User: The target is a thioredoxin family protein from Microbacteriaceae.

Target sequence: MRVEILHIEDCANWEEAALRVRTALAVTGHEDATIIITTLRTQEDAARVAFAGSPTITVDGQDLFPTDGGTTDLACRIYFTPSGLAGLPTVGQLTEAIGHRRIGGARVGGATS

Starting antibody Fv, with heavy (HC) and light (LC) chains each numbered sequentially: VH: QVQLQESGPGLVKPSETLSLTCTVSGFSVSSYQLHWVRQAPGKGLEWLGVIKYSGRTYYNTPFTSRLTISVDTSKNQFSLKLSSVTAADTAVYYCAREDDHAFDHWGQGTLVTVSS VL: EIVLTQSPDFQSVTPKEKVTITCRASQSVFNQLHWYQQKPDQSPKLLIKHIDELESGIPSRFSGSGSGTDFTLTINSLEAEDAATYYCQQRFGRVLTFGQGTKLEIK

This is the structural model for those sequences.
């Protein structure tokens, strides 16, 4: 499992995102997952990945919180959380999203239930 | 071609202010995070601080009361001022550019000696 | 306050030998670990960023590995020009830190 945190410099939440992602991975039994933090500087950078505003968290290249579509716009992302709008998902939201991707030990996109 | 060059007095008296300028070419100071690092003779690298492209600064803990980093976009320069210097501030001072979290270009360094 | 501890502090090596330098962080720095080379009387030069990403123009005998808190720089066949001091650096904390350095000398 490869987790990537995609961010732009002006959206300064990537450190906290990394800590929350690590917690959620431990809770879901993925303590050994690789966490990569990647800076996007240009719209071309954003077009090469599943970016939907900073930070975007991907698992095996797919946005953990899918939206209507990716964007090349270098902008901050807003998440709807139980306590309101925030720049990051909660550990609970990350835990739930990571848990829904688990299928029989294989990380294959396309397993739906 | 990306280049950074430190300049300033090589000798500073104790209790005075050390002042250095980094002149850059091949990029704009407003487009990158810009750092100061020093190295006392025979010692390792010590990070001093950063000016982010937003204009916000962060300084290493021992320097928070003495260090000022600033930028002059019209001259494409950024600067370091370190007040109340002592012999312990004798070092080679480097400016560096941050790109993708790492310092990809460094100036050649300038020795500043603090002595009576 | 993330402390980086390198090992060894100093190593005298013969050309063509494999050299391993380690860097241990006091807490996780994720992939925010970079390696610099500093030859005598020169500025530091970026070798590797993000643990294992070799910079353009750096010889392929250099490589990096590790994760989280434990990192390694490897020189697979030492050349005489590799005599230098090597520093690891973390960019995760608000206060950036370098390791104390590892000096390599040629026998």
């Amino acid at each position: 499992m490869r987790v990537e945190i995609l961010h732009i410099e002006d959206c300064a939440n990537w450190e906290e995102a990394a800590l929350r992602v690590r917690t959620a991975l431990a809770v879901t039994g993925h303590e050994d997952a690789t966490i990569i933090i990647t800076t996007l500087r240009t719209q071309e950078d954003a077009a090469r990945v599943a970016f939907a505003g900073s930070p975007t968290i991907t698992v095996d290249g797919q946005d953990l919180f899918p939206t209507d579509g990716g964007t090349t716009d270098l902008a901050c992302r807003i998440y709807f959380t139980p306590s309101g709008l925030a720049g990051l998902p909660t550990v609970g939201q990350l835990t739930e999203a990571i848990g829904h991707r688990r299928i029989g030990g294989a990380r294959v996109g396309g397993a739906t239930s | 071609q990306v280049q950074l060059q430190e300049s300033g007095p090589g000798l500073v008296k104790p209790s005075e202010t050390l002042s250095l300028t980094c002149t850059v070419s091949g990029f704009s100071v407003s487009s990158y995070q810009l750092h100061w690092v020093r190295q006392a003779p025979g010692k390792g690298l010590e990070w001093l601080g950063v000016i982010k492209y937003s204009g916000r600064t962060y300084y290493n803990t021992p320097f928070t009361s003495r260090l000022t980093i600033s930028v002059d976009t019209s001259k494409n320069q950024f600067s370091l001022k370190l007040s109340s210097v002592t012999a312990a501030d004798t070092a080679v001072y480097y400016c560096a550019r941050e790109d993708d979290h790492a310092f990809d270009h460094w100036g050649q360094g300038t020795l500043v000696t603090v002595s009576s | 306050e993330i402390v980086l501890t390198q090992s060894p502090d100093f190593q005298s090596v013969t050309p063509k030998e494999k050299v391993t330098i380690t860097c241990r962080a006091s807490q996780s720095v994720f992939n925010q670990l970079h390696w610099y080379q500093q030859k005598p009387d020169q500025s530091p030069k970026l070798l590797i960023k993000h643990i294992d990403e070799l910079e353009s123009g750096i010889p392929s005998r250099f490589s990096g590995s590790g994760s989280g808190t434990d990192f390694t720089l490897t020189i697979n066949s030492l050349e005489a020009e590799d005599a230098a001091t090597y520093y690891c650096q973390q960019r995760f904390g608000r206060v950036l830190t370098f390791g104390q350095g590892t000096k390599l000398e040629i026998k």

Reply: All structures and outcomes here are predicted rather than measured, and real binding may differ.

User: HC H101 hydrogen-bonds to target H7 and T39 and rests against I37, while LC R91 grazes target W14. Does HC H101N with LC R91S improve on the starting template?

Reply: No, predicted binding declines. The variant has no reliably modelled pose, so its contacts are unknown. Asparagine may be too short to keep histidine's hydrogen bonds, but either change could be responsible.

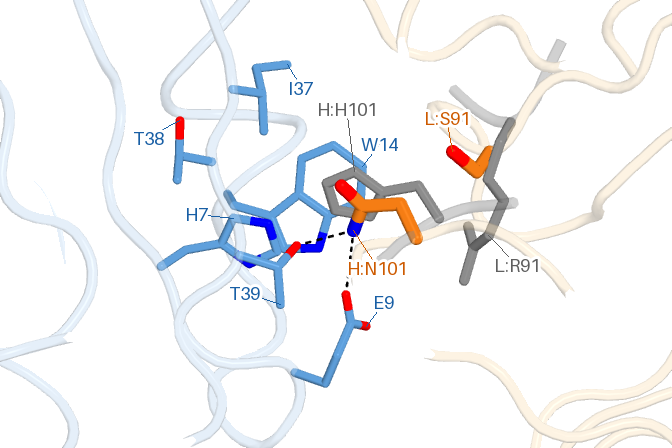
HC H101N and LC R91S near target H7, W14, I37 and T39, with old side chains gray, new ones orange and target residues blue. Dashes in these pictures mark polar contacts in a single prediction; a bond that most other predictions lack is treated as absent in the text.

User: LC F30 lies against target A18, R22, I35 and I37. Would LC F30L outcompete the template?

Reply: No, it is predicted to lose, and its placement is uncertain. Leucine is still hydrophobic, so this patch spanning helix and strand probably prefers the broader aromatic ring.

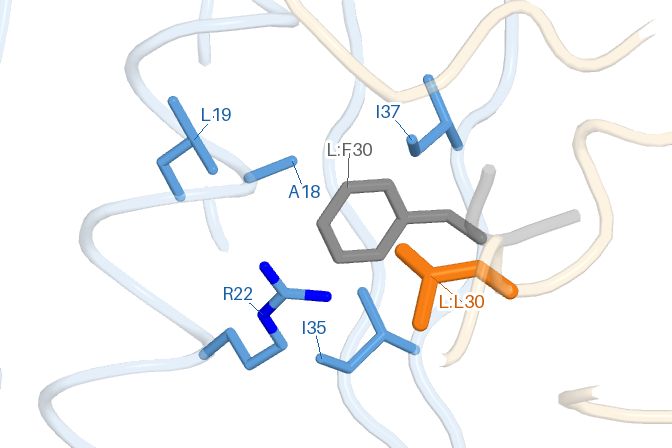
LC F30L beside target A18, L19, R22, I35 and I37.

User: HC Q33 touches and hydrogen-bonds to target E9. LC N31 contacts target I36 and hydrogen-bonds to the I37 backbone. HC Q33H with LC N31M: gain, loss or wash?

Reply: A predicted loss, with no dependable structure. Methionine cannot reproduce an amide's hydrogen bonding at a strand edge, and histidine may meet target E9 less well. Their effects cannot be separated here.

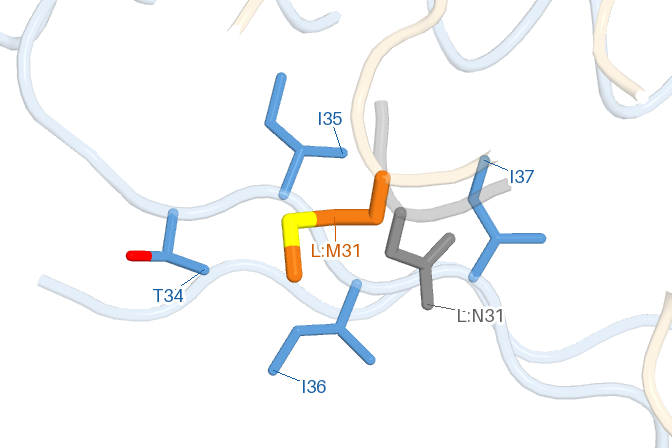
LC N31M along target T34, I35, I36 and I37.

User: LC R94, in CDR-L3, has no consistent target contact. What is the expected effect of LC R94K?

Reply: It is expected to enhance binding, and this variant becomes the template. The lysine makes no steady contact either, but HC K52 gains a salt bridge with target E9. Any benefit seems indirect, perhaps through how the loops settle.

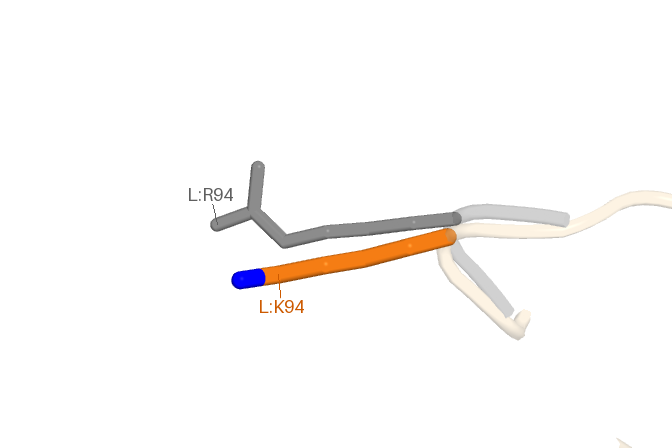
LC R94K, with no target residue near enough to draw.

User: HC D100, in CDR-H3, only brushes target T39. Should HC D100S be avoided?

Reply: No, it boosts predicted binding and is carried forward. The serine's backbone hydrogen-bonds to target E9. HC H101 shifts its packing from target I37 to W14, and HC Q33 stops packing against target E9. Removing a negative charge near that glutamate plausibly lets the loop approach more comfortably.

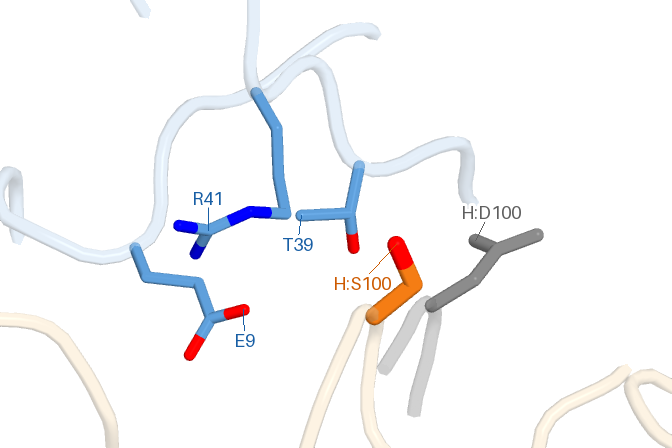
HC D100S near target E9, T39 and R41.

User: LC R91 makes only glancing contact with target W14. Does LC R91E bind better than the template?

Reply: No, predicted binding declines sharply, and no trustworthy pose emerges. A carboxylate may be poorly accommodated beside the tryptophan, on a target surface that already carries E9, D10 and E15.

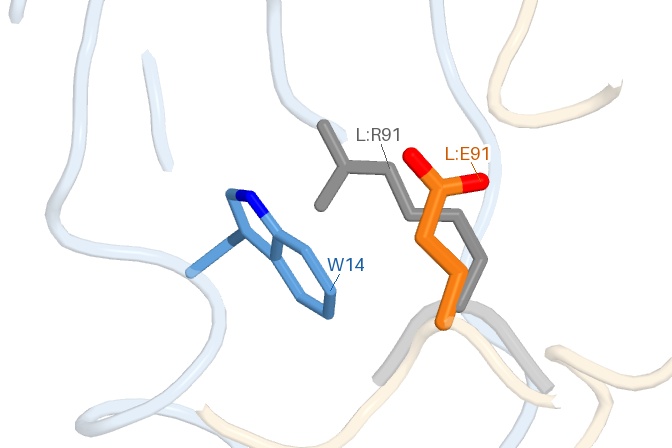
LC R91E beside target W14.

User: LC S28 skims target R22, and LC F92 nestles against target W14, E15, A18, L19 and I37. Would LC S28G/F92I outcompete the template?

Reply: No, it is predicted to lose by a wide margin, with its contacts unresolved. Branched isoleucine probably cannot cover the helix face as the ring does, although glycine could also loosen CDR-L1.

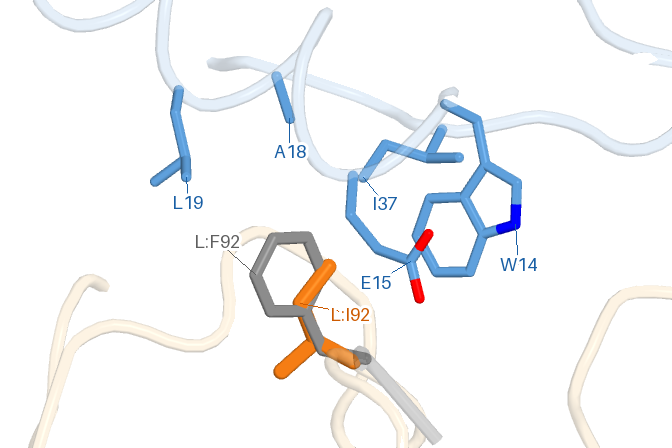
LC F92I among target W14, E15, A18, L19 and I37.

User: HC Y53 leans on target E9 and D10, and LC Q32 on target W14. HC Y53S with LC Q32L: gain, loss or wash?

Reply: A predicted gain, so both join the template. HC S53 hydrogen-bonds to target D10, while LC L32 contacts both W14 and I37 of the target. HC H101 trades target W14 for I37 and T38, HC Q33 regains packing with target E9, and HC E98 no longer sits close to that like charge. A small hydroxyl seems suited to the acidic loop and leucine to the hydrophobic patch, but neither can take sole credit.

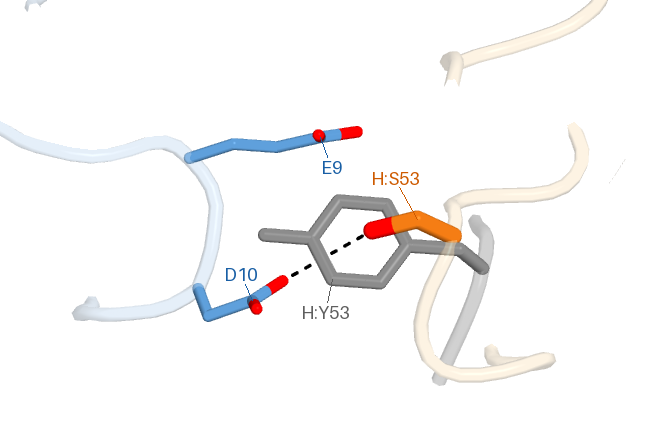
HC Y53S beside target E9 and D10.

User: HC S100 now just grazes target T39, and LC F92 covers target E15, A18, L19 and I37. What is expected from HC S100G with LC F92I?

Reply: Binding is expected to diminish greatly. LC I92 keeps only target A18, and HC G100 lightly touches target E9, T39 and R41. HC Y32 loses its packing with target R41, and HC D99 nears the like charge of target E9. New bonds, from HC K52 to target E15 and HC Q33 to the target E9 backbone, apparently cannot compensate. Lost aromatic coverage is a likely cause, though again a glycine change accompanies it.

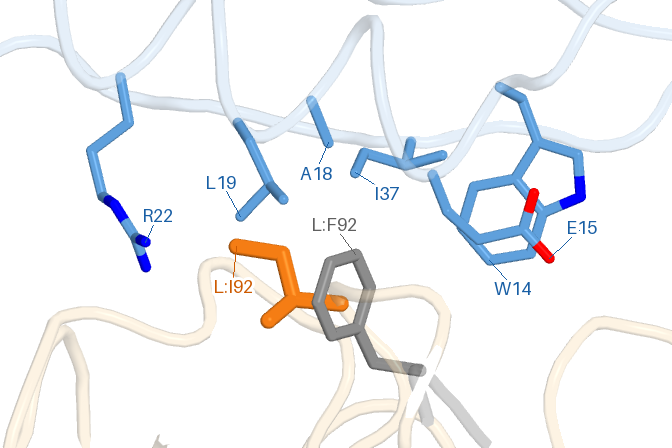
LC F92I facing target W14, E15, A18, L19, R22 and I37.

User: LC N31 holds the target strand at I36 and I37, while LC F92 covers the neighboring helix. Should LC N31S/F92N be avoided?

Reply: Yes, predicted binding drops steeply, leaving no credible pose. Serine may fall short of the strand's backbone, and asparagine offers a small polar group where a large hydrophobic one sits in the template.

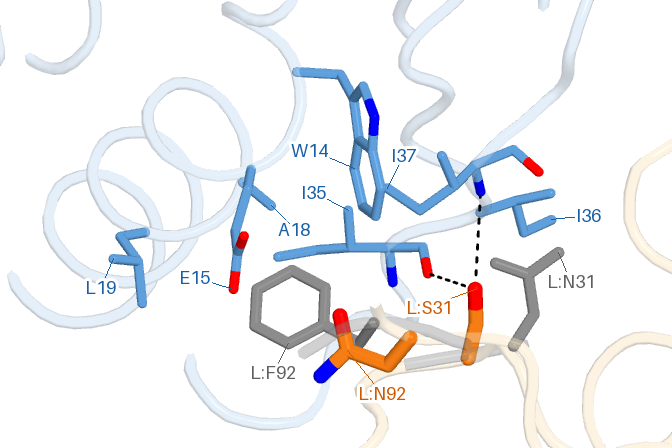
LC N31S/F92N near target W14, E15, A18, L19, I36 and I37.

User: LC V95, in CDR-L3, has no stable contact with the target. Does LC V95P improve binding?

Reply: No, predicted binding is on a par, so the template stays. Proline makes no steady contact either. Neighboring LC K94 gains a salt bridge with target E15, without evident benefit.

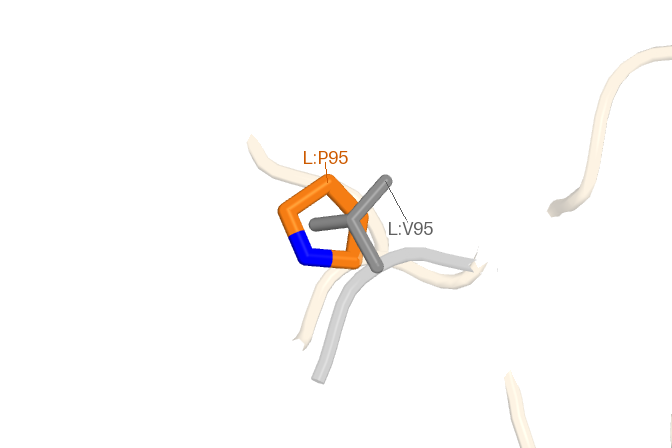
LC V95P, with no target residue within drawing range.

User: LC R91 still brushes target W14, and LC V95 remains out of steady contact. Would LC R91S/V95P outcompete the template?

Reply: Yes, it is predicted to, and both changes are kept. LC S91 only grazes target W14, and the proline stays clear. HC H101 returns to target W14 from I37 and T38, while HC Q33 loses packing with target E9 and HC E98 moves near it again.

These contacts do not clearly explain the gain. Since proline alone is neutral, serine appears to matter, at least alongside it. A small, uncharged residue may fit better than arginine or glutamate. That also casts suspicion on HC H101N in the first variant.

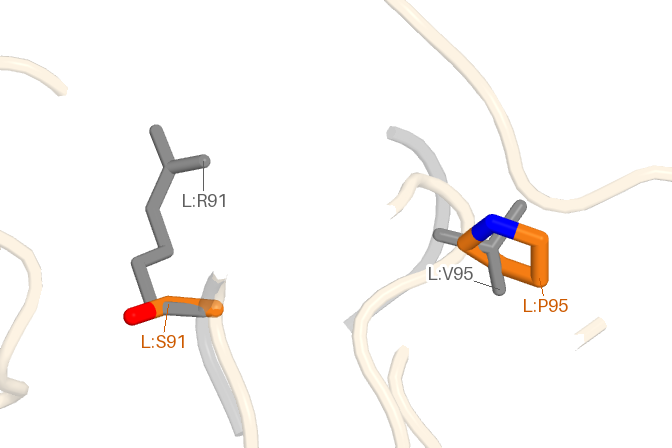
LC R91S/V95P, with no target residue close enough to show.

User: HC D99 forms a salt bridge with target R41. LC N31 contacts target I36 and bonds to the I37 backbone. HC D99E with LC N31D: gain, loss or wash?

Reply: A large predicted loss. HC E99 hardly reaches target R41. LC D31 keeps the asparagine's contacts, but LC F92 loses target A18 and I37. The missing salt bridge could matter, as could the cost of placing a charge against a hydrophobic strand.

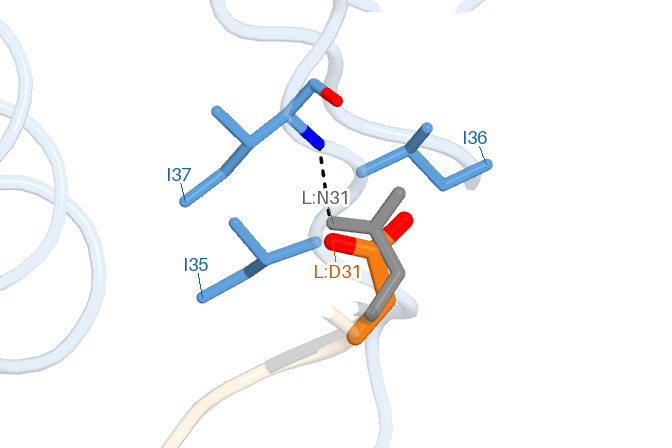
LC N31D along target I35, I36 and I37.

User: In CDR-H1, HC S31 lightly touches target E9 and R41, and HC Q33 now only skims that E9. What is the expected effect of HC S31N/Q33S?

Reply: Essentially none is expected, and the template stands. The HC N31 backbone hydrogen-bonds to target R41, and HC S33 bonds to target E9 through both backbone and side chain. These bonds may merely replace ones made with water.

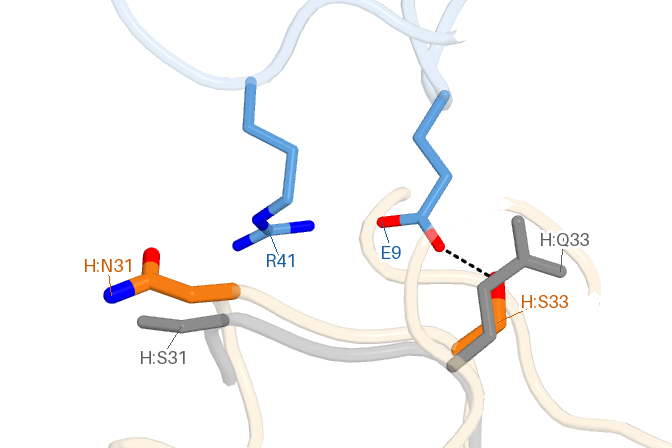
HC S31N/Q33S beside target E9 and R41.

User: HC D99 pairs with target R41 in the template. Should HC D99E on its own be avoided?

Reply: Not necessarily; it is predicted to be neutral, though it is not adopted. Glutamate keeps the salt bridge and also lies against target R41, so either acid seems to serve. This implicates LC N31D, alone or in combination, in the earlier large loss.

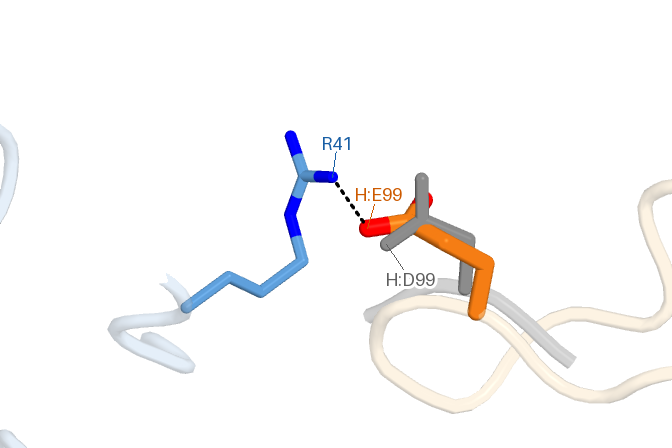
HC D99E beside target R41.

User: LC S28 brushes target R22, and LC K94 has a salt bridge with target E15. Does LC S28N/K94L improve on the template?

Reply: No, modelled binding is about level, and neither change is kept. LC N28 settles against target R22, while LC L94 has no lasting contact. The new packing may offset the lost salt bridge, or both may matter little.

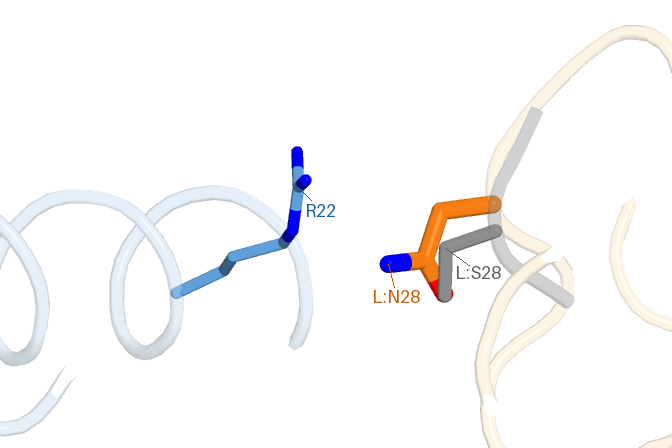
LC S28N beside target R22.

User: Which design is best overall?

Reply: The one carrying HC Y53S/D100S and LC Q32L/R91S/R94K/V95P, which is predicted to bind far better than the start.

Its sequence: VH: QVQLQESGPGLVKPSETLSLTCTVSGFSVSSYQLHWVRQAPGKGLEWLGVIKSSGRTYYNTPFTSRLTISVDTSKNQFSLKLSSVTAADTAVYYCAREDSHAFDHWGQGTLVTVSS VL: EIVLTQSPDFQSVTPKEKVTITCRASQSVFNLLHWYQQKPDQSPKLLIKHIDELESGIPSRFSGSGSGTDFTLTINSLEAEDAATYYCQQSFGKPLTFGQGTKLEIK

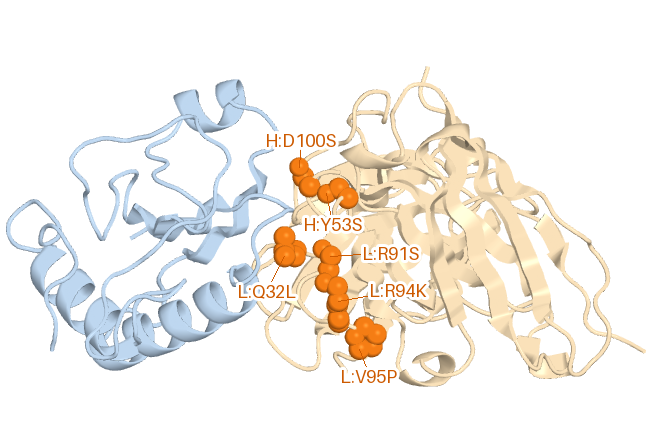
The final complex, with the target pale blue, the binder pale orange and side chains that differ from the start as orange spheres.

User: What does this target want from a binder?

Reply: The predictions favor aromatic rings at LC 30 and LC 92 over the target helix and I37, with LC L32 against target W14 and I37. They favor a neutral amide at LC 31 to bond to the strand's backbone, and histidine at HC 101 to reach target H7 and T39.

Around the target's loops, they favor an acid at HC 99 for R41, supported by HC Y32, and serines at HC 53 and HC 100 near the acidic D10 and E9. In CDR-L3, they prefer LC S91 paired with P95, and lysine over arginine at LC 94.

They argue against acids at LC 31, LC 91 and HC 100, and against replacing either phenylalanine with a smaller side chain. The evidence for LC 31, LC 32, LC 92, HC 53 and HC 101 comes only from combined changes, so those preferences are less certain.